# Exploring a minibinder for a Nonomuraea anti-sigma factor antagonist

The starting design is an 80-residue minibinder that sits against a largely helical face of its target, using its third and fourth helices and the loop between them. The target is an anti-sigma factor antagonist from Nonomuraea, or possibly one domain of it.

Target sequence: MPLLSVHHQHHVGATVFTLAGEIDLAGAPGLHHFIAQVRRRPTDHLIFDMAEVTFMDSMGLRVLLDAFALAERHGAAVHLTALHGAPARLLAITGLDQRFRLHPSTGIALAAVAGPTTEAPHLRAPEEDGEGLEPGDLHHDGPGGSSGGPITV

Starting binder: DELLEKIMERMEELMESGASEEEIVEVIREEFPGVSKEEFLELLRSFVRYVIDDGWEYDEKSQRKFEVFVNVFMELIELN

Predicted starting complex, target first:
């Protein structure tokens, strides 16, 4: 198996990167280039599914931090899902766990990016593209996201 | 933060002189002997915030500086 594998899928307003393995000297430059290569809009949020990431060092941290800076410049956020183990410790030590949006799952992150749904009774457009893992479709698990009327707060 | 700026300046000077990360750790420990592990942790966090706020480019020089600074701060915190 490769030391780091990366898949991506585009959604409305976001791109999900599903990572498996180690984000370190060997994998970090490839991940950086891949993010730049597949990024569609500067305003898209970046979601990194970390469930299968077993290790991360300062080189991997730099890639995520550069992604954060890029997204924030355009009003978007970086979301990390299923964060655990060594990557979680490194993010906590550096304080970056307070800068990234942390979620238990990619489905929850996608719901957060979609924001309050529903405008009048129409559906959000689904988004899928490239090869990828099973994304959370626009089914979200947000607070009753569809509604019979406009949701305005 | 004045302390962070002094340490960063010193680490950069040492990098430019060709010092290894291990050498930089030793010099910082000697020149800043009153700094605790908890203070180095806060300095690392301040450094990361500084990089975010300053908007460092993803170029080879900035990557190397970031890597060295994080690695040195991590060693100063752990001292293992």
């Amino acid at each position: 198996m490769p030391l780091l594998s990366v898949h991506h899928q585009h959604h409305v307003g976001a791109t999900v990167f599903t990572l498996a393995g180690e984000i370190d000297l060997a994998g970090a430059p490839g991940l950086h280039h891949f993010i730049a290569q597949v990024r569609r809009r500067p305003t898209d949020h970046l979601i990194f599914d970390m469930a299968e990431v077993t290790f991360m060092d300062s080189m991997g941290l730099r890639v995520l931090l550069d992604a954060f800076a890029l997204a924030e410049r355009h009003g978007a956020a970086v979301h990390l899902t299923a964060l655990h183990g060594a990557p979680a410790r490194l993010l906590a030590i550096t304080g970056l766990d307070q800068r990234f949006r942390l979620h238990p799952s990619t489905g929850i992150a996608l719901a957060a990016v979609a924001g309050p749904t529903t405008e009048a009774p129409h559906l959000r457009a689904p988004e899928e593209d490239g090869e990828g893992l099973e994304p959370g479709d626009l089914h979200h698990d947000g607070p009753g996201g569809s509604s019979g009327g406009p949701i305005t707060v | 933060d004045e302390l962070l700026e002094k340490i960063m300046e010193r680490m950069e000077e040492l990098m430019e002189s060709g010092a290894s990360e291990e050498e930089i750790v030793e010099v910082i420990r000697e020149e800043f002997p009153g700094v605790s592990k908890e203070e180095f942790l806060e300095l690392l966090r301040s450094f990361v915030r500084y990089v975010i706020d300053d908007g460092w480019e993803y170029d080879e020089k900035s990557q190397r500086k970031f890597e060295v600074f994080v690695n040195v701060f991590m060693e100063l915190i752990e001292l293992n």

Along binder helix 3, L41, L44, V48 and I52 cover a mostly greasy stretch of the target that includes L65, F68, I93, T94 and L96, while R45 hydrogen-bonds to the target backbone at A92 and I93. The binder's loop passes over target R62. From helix 4, F66 nestles against target L61, R62 and L65, and M74 meets target L90 and I93.

All structures and outcomes here are computed predictions, and none has been confirmed by experiment. Each round mutates the best design so far, called the reference, and is compared with it. Mutations always refer to the binder.

## Round 1: W56F, F66L and E78T

What happens when two aromatic residues shrink and a glutamate becomes threonine?

Result: The variant underperforms the reference by a wide margin in silico. The model cannot place it reliably on the target. W56 only grazes target R62 and D66, and E78 has no lasting contact, so losing the F66 ring against target L61, R62 and L65 is the natural suspect, though the three mutations cannot be separated.

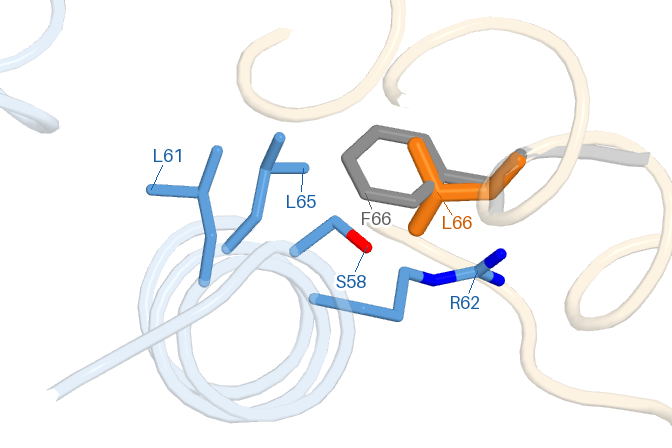
F66L laid onto the reference pose near target S58, L61, R62 and L65, with the old side chain gray, the new one orange and target residues blue. Throughout, dashed lines are the polar contacts of just the one model drawn; the discussion ignores those that don't recur across predictions.

## Round 2: I52L

Can leucine stand in for its isomer at position 52?

Result: By the model, this variant is less likely to bind. I52 lies against target L65, F68 and R99, whereas the leucine version finds no dependable binding position. Leucine is just as greasy but branches farther from the backbone. The contacts do not explain why that matters in this design.

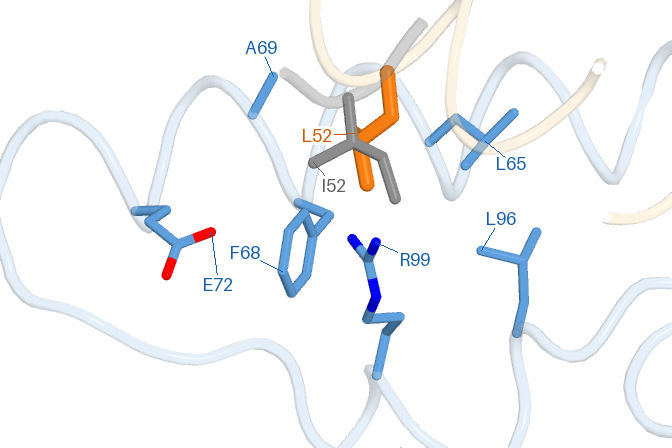
I52L beside target L65, F68, L96 and R99.

## Round 3: R45N

Does a short amide do the job of a long arginine?

Result: R45N underperforms in silico. Arginine stretches along target I93, T94 and G95 and hydrogen-bonds to the backbone of A92 and I93. With asparagine, the complex becomes uncertain. It can donate hydrogen bonds too, but may be too short to reach these partners.

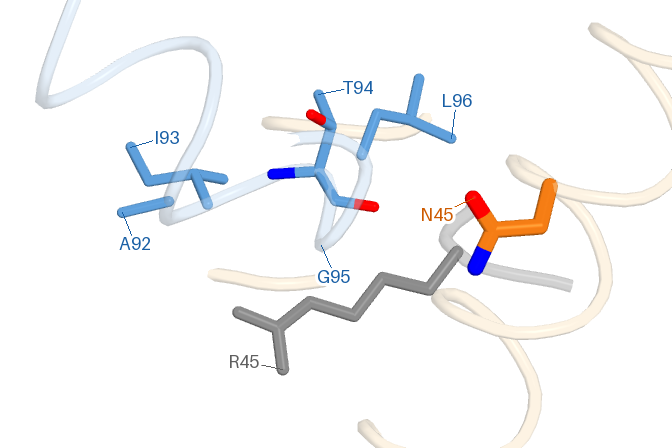
R45N with the target stretch from A92 to L96.

## Round 4: V51W and F66V

What if position 51 gains a large ring while position 66 loses one?

Result: The pair is much less likely to bind, according to the model, which offers no trustworthy arrangement for it. V51 has no consistent contact with the target, so tryptophan adds bulk at an unproven spot. Valine, meanwhile, probably cannot fill the space F66 occupies beside target L61 and L65. Either could be responsible.

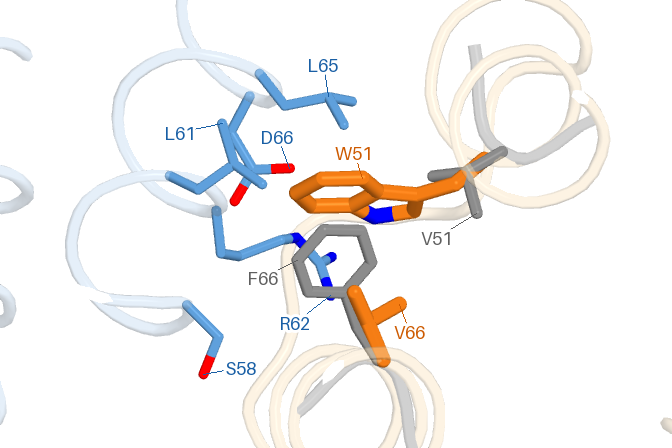
F66V and V51W overlaid on the reference pose, with target S58, L61, R62, L65 and D66.

## Round 5: I52P

How does helix 3 take a proline at position 52?

Result: In silico, I52P underperforms the reference. No clear docking remains to compare with isoleucine's hold on target L65, F68 and R99. Proline has little reach and lacks the backbone NH that a helix uses for hydrogen bonding, so it may disturb both the contact and the local fold.

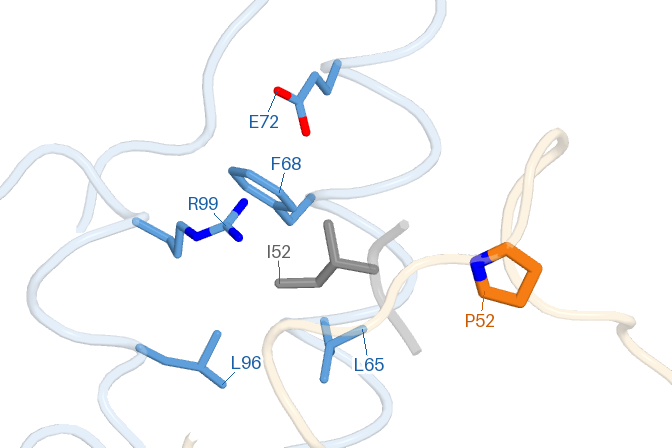
I52P superimposed on the reference pose near target L65, F68, L96 and R99.

## Round 6: L44N and M74G

Can two hydrophobic residues give way to asparagine and glycine?

Result: The model rates binding as far less likely and cannot settle on a complex. In the reference, L44 touches target T94, and M74 covers target L90 and I93. The mutations remove nonpolar surface from both helices at the same end of the site, and glycine may also loosen helix 4. Their separate costs are unknown.

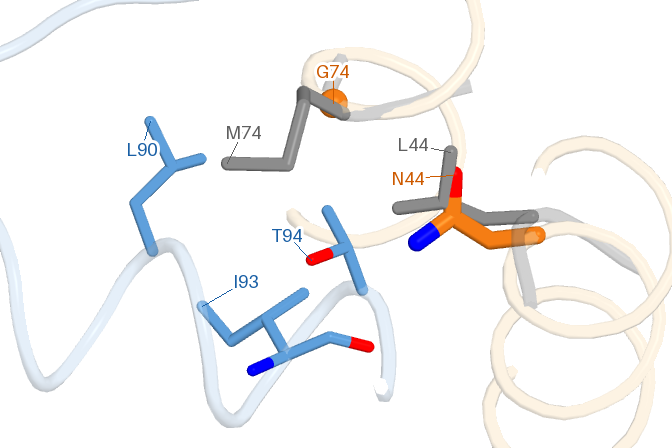
L44N and M74G placed on the reference pose beside target L90, I93 and T94.

## Round 7: L41S and F66M

What comes of pairing a small polar residue at 41 with a flexible one at 66?

Result: This combination underperforms badly in silico. Its position on the target is unresolved. Serine would offer target I93 little of the greasy surface that L41 does, and methionine lacks the flat, rigid face that F66 presents to target L61, R62 and L65. Both losses may contribute.

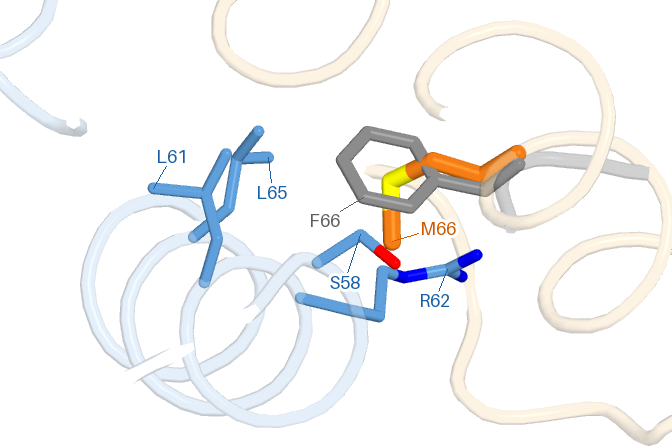
F66M laid onto the reference pose among target S58, L61, R62 and L65.

## Round 8: F66Y

Is there room for a hydroxyl on the ring at position 66?

Result: F66Y alone makes the design much less likely to bind, by the model. No convincing complex emerges. F66 sits against target L61, R62 and L65, and tyrosine may push a polar tip into that largely nonpolar spot without finding a hydrogen-bond partner. Being aromatic is evidently not enough.

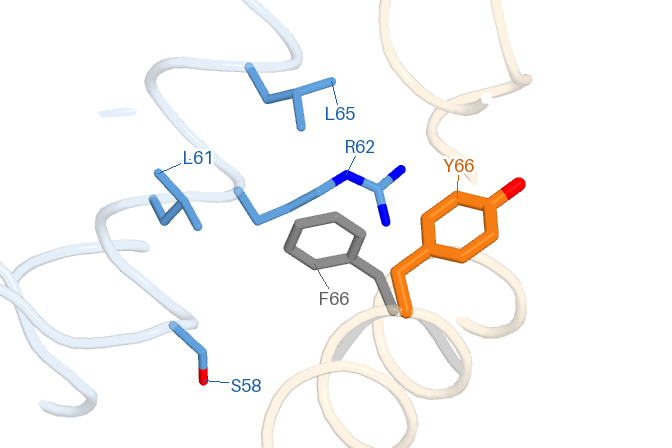
F66Y overlaid on the reference pose with target S58, L61, R62 and L65.

## Round 9: V48Q, I52M and F66A

What happens when all three binder residues touching target L65 change together?

Result: The triple mutant heavily underperforms in silico, and its placement is unreliable. V48 also touches target T94 and L96, where glutamine would bring a polar group. Methionine is floppier than I52, and alanine removes the F66 ring. Together they probably erode the hydrophobic center of the interface.

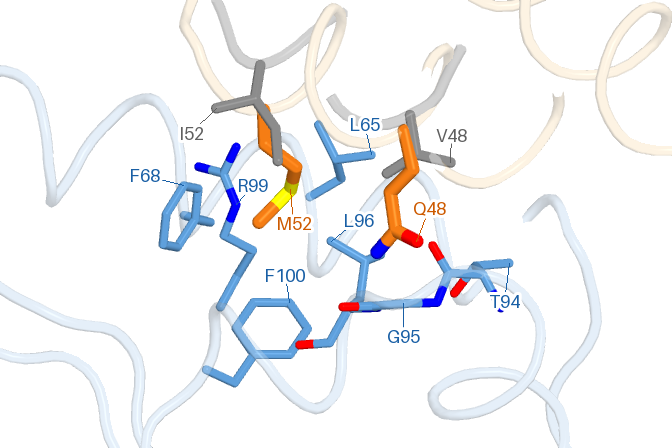
V48Q and I52M set on the reference pose near target L65, F68, T94, L96 and R99.

## Round 10: I52L, Y58Q and F66W

How does leucine at 52 fare alongside a loop glutamine and a tryptophan at 66?

Result: This variant outperforms the reference in silico and replaces it, carrying all three mutations forward. W66 keeps phenylalanine's contacts with target L61, R62 and L65, and also reaches target S58, hydrogen-bonding to its backbone. The indole NH can donate a bond that phenylalanine cannot, from a different position than tyrosine's hydroxyl.

L52 touches the same target residues as I52 did. Q58 only brushes target R62 and D66, where Y58 lay against both and H32. Binder R49 also no longer sits close to the like-charged target R99. Tryptophan is an appealing explanation, but it is not tested alone. Since I52L underperformed by itself, its effect may depend on its neighbors or simply be outweighed.

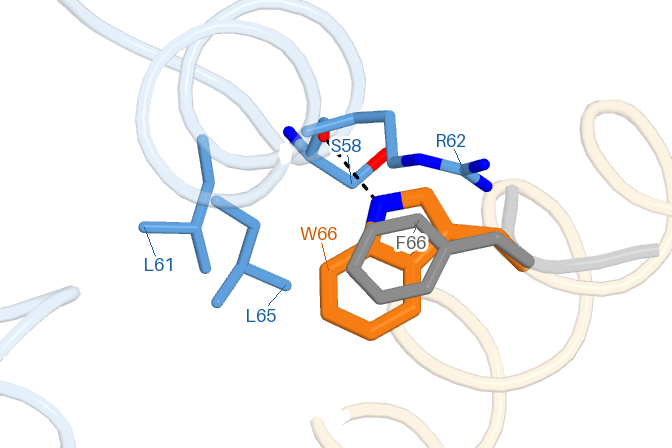
F66W among target S58, L61, R62 and L65.

## Round 11: L41I and Q63L

What do an isoleucine in helix 3 and a leucine in helix 4 change?

Result: The model finds this design more likely to bind, and it becomes the reference. Q63 hardly met target R62, but L63 rests against it, plausibly along the nonpolar part of the arginine side chain. Binder Q58 also gains a hydrogen bond to target D66. I41 has less contact with target I93 than L41 had, so the contacts point toward Q63L without proving it.

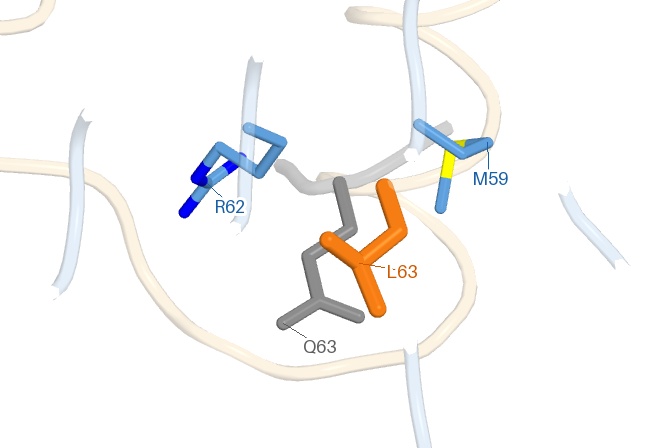
Q63L next to target M59 and R62.

## Round 12: R45Q, V48I and M74T

How does the region around target I93 respond to three mutations at once?

Result: The variant underperforms in silico, so the reference stands. Q45 keeps the hydrogen bond to the backbone of target I93 but loses A92 and G95. I48 touches target T94 and L96 as valine did, while the shorter T74 keeps target I93 and loses L90. Elsewhere, binder L44 picks up target I93, but L52 parts from target F68, and the bond from Q58 to target D66 disappears.

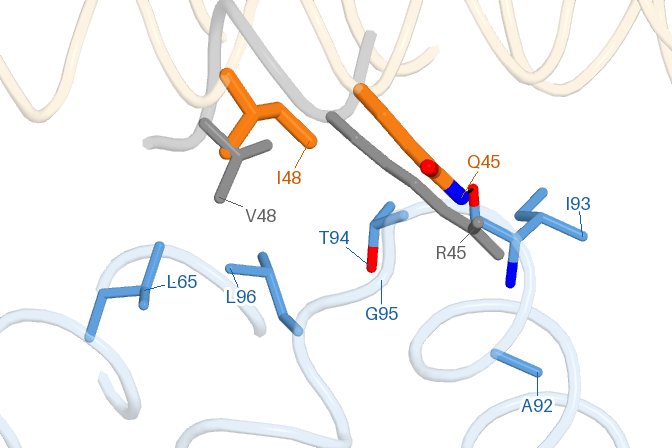
R45Q and V48I with target L65 and A92 through L96.

## Round 13: R45Q

What does glutamine at 45 do on its own?

Result: It performs about level with the reference in silico and is not kept. Q45 gives up the hydrogen bond to target A92 but still bonds to the backbone of I93 and lies along T94 and G95. Binder D53 gains a salt bridge with target R99. The drop in round 12 therefore probably comes from V48I, M74T or the combination.

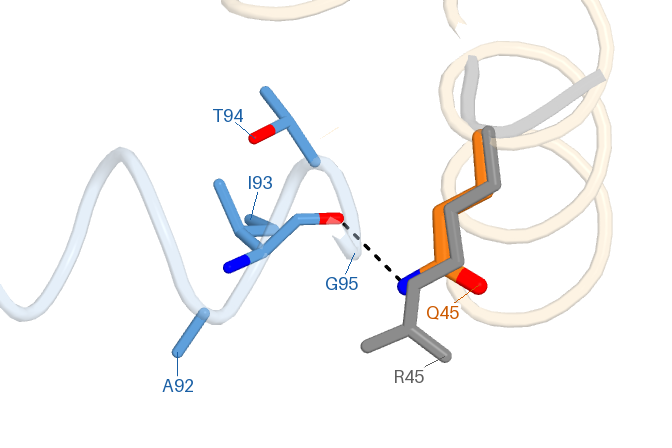
R45Q beside target A92, I93, T94 and G95.

## Round 14: L44Y

Can position 44 hold an aromatic ring?

Result: With tyrosine, binding is far less likely by the model. L44 fits against target T94, while the mutant has no well-defined place on the target. The larger, polar-tipped side chain may crowd the interface or disturb the binder's own core.

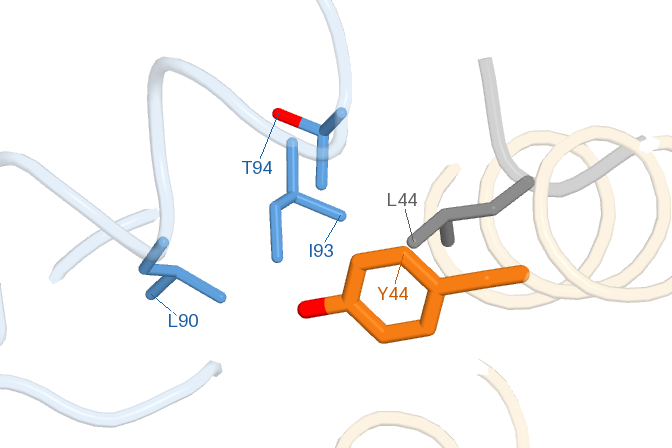
L44Y near target L90, I93 and T94.

## Round 15: R45M and E67D

What about a nonpolar side chain at 45 and a shorter acid at 67?

Result: The two together underperform sharply in silico, leaving the binding mode in doubt. Methionine is long but cannot reproduce arginine's hydrogen bonds to the backbone of target A92 and I93. Aspartate has less reach than E67, which leans on target M59. Neither mutation can be blamed alone.

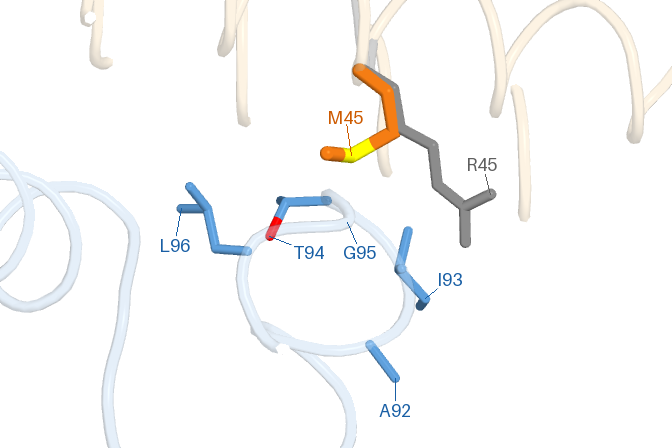
R45M superimposed on the reference pose with target A92 through L96.

## Round 16: V48I, R49P and W66F

What follows when phenylalanine returns to 66 and helix 3 changes at 48 and 49?

Result: By the model, this design is far less likely to bind. F66 still touches target L61, R62 and L65 but loses S58 and the hydrogen bond to its backbone. I48 keeps target L96 and loses T94. P49 removes a positive charge that lies near target R99 in the reference, yet a proline may well distort helix 3, so this is no clean test of tryptophan.

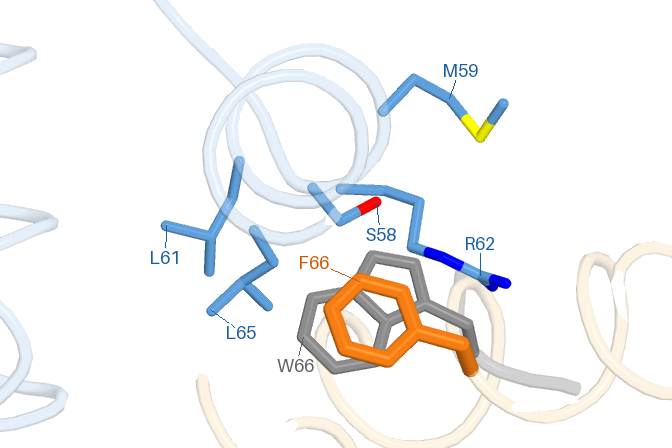
W66F with target S58, M59, L61, R62 and L65.

## Round 17: E57G

What happens when a loop glutamate loses its side chain?

Result: E57G outperforms the reference in silico and is carried forward. E57 had become only a marginal contact for target R62, whereas G57 hydrogen-bonds to it through the binder's backbone, as E57 did in the starting design. Neighboring Q58 now also touches target H32. Glycine's flexibility probably lets the loop settle closer, which seems to matter more than an acid near the arginine.

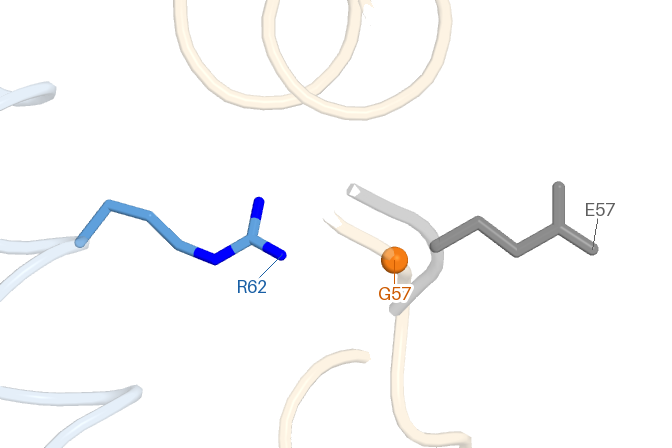
E57G beside target R62.

## Round 18: R45Y

Can tyrosine supply the hydrogen bonding at position 45?

Result: R45Y underperforms by a large margin in silico. Arginine follows target I93, T94 and G95 while bonding to the backbone of A92 and I93, but the tyrosine variant cannot be docked with any certainty. A rigid ring may be unable to follow that surface and aim its hydroxyl at the same backbone.

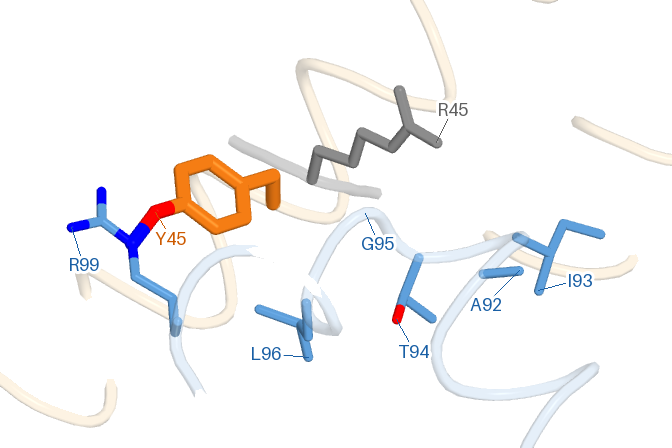
R45Y with target A92 through L96 and R99.

## Round 19: R45Q

How does glutamine at 45 behave now that the loop carries G57?

Result: The model sees it as about equally likely to bind, and the reference keeps R45. Q45 again bonds to the backbone of target I93 and touches T94 and G95, while losing the bond to A92 and the close fit against I93. A flexible hydrogen-bond donor with enough reach appears sufficient, with or without a charge.

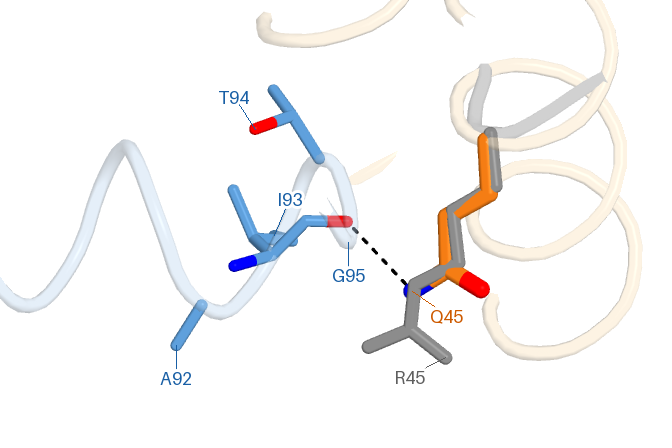
R45Q alongside target A92, I93, T94 and G95.

## The best design

The design from round 17 is the best overall, carrying L41I, I52L, E57G, Y58Q, Q63L and F66W. It far outperforms the starting design in silico, and the model is confident in its interface.

Final binder: DELLEKIMERMEELMESGASEEEIVEVIREEFPGVSKEEFIELLRSFVRYVLDDGWGQDEKSLRKWEVFVNVFMELIELN

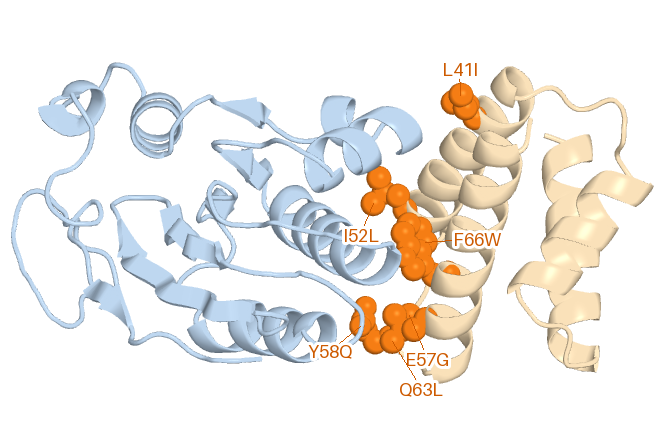
The whole final complex, with the target pale blue, the binder pale orange and side chains that differ from the start as orange spheres.

## What this target wants from a binder

The predictions favor a large hydrophobic ring at binder position 66, against target L61, R62 and L65. The best design uses tryptophan, which also hydrogen-bonds to the backbone of target S58. Tyrosine does poorly, as does every variant with a smaller, nonaromatic residue there, although those all carry other mutations.

At binder position 45, they favor a long, flexible hydrogen-bond donor that reaches the backbone of target I93. Arginine and glutamine both serve, while asparagine and tyrosine do not.

Around these positions, the favored design has aliphatic I41, L44, V48 and L52, together with M74, covering target L65, F68, L90, I93, T94 and L96. Leucine at 52 fares well only alongside other mutations. Near target R62, the model favors glycine at 57, with L63 against the arginine and Q58 bonded to target D66. Binder E67 touches target M59, and V70 and N71 meet target S58.

The predictions argue against tyrosine at 44, 45 or 66 and against proline in helix 3. With less certainty, since the evidence comes from combined mutations, they also discourage swapping the hydrophobic contacts for small or polar residues.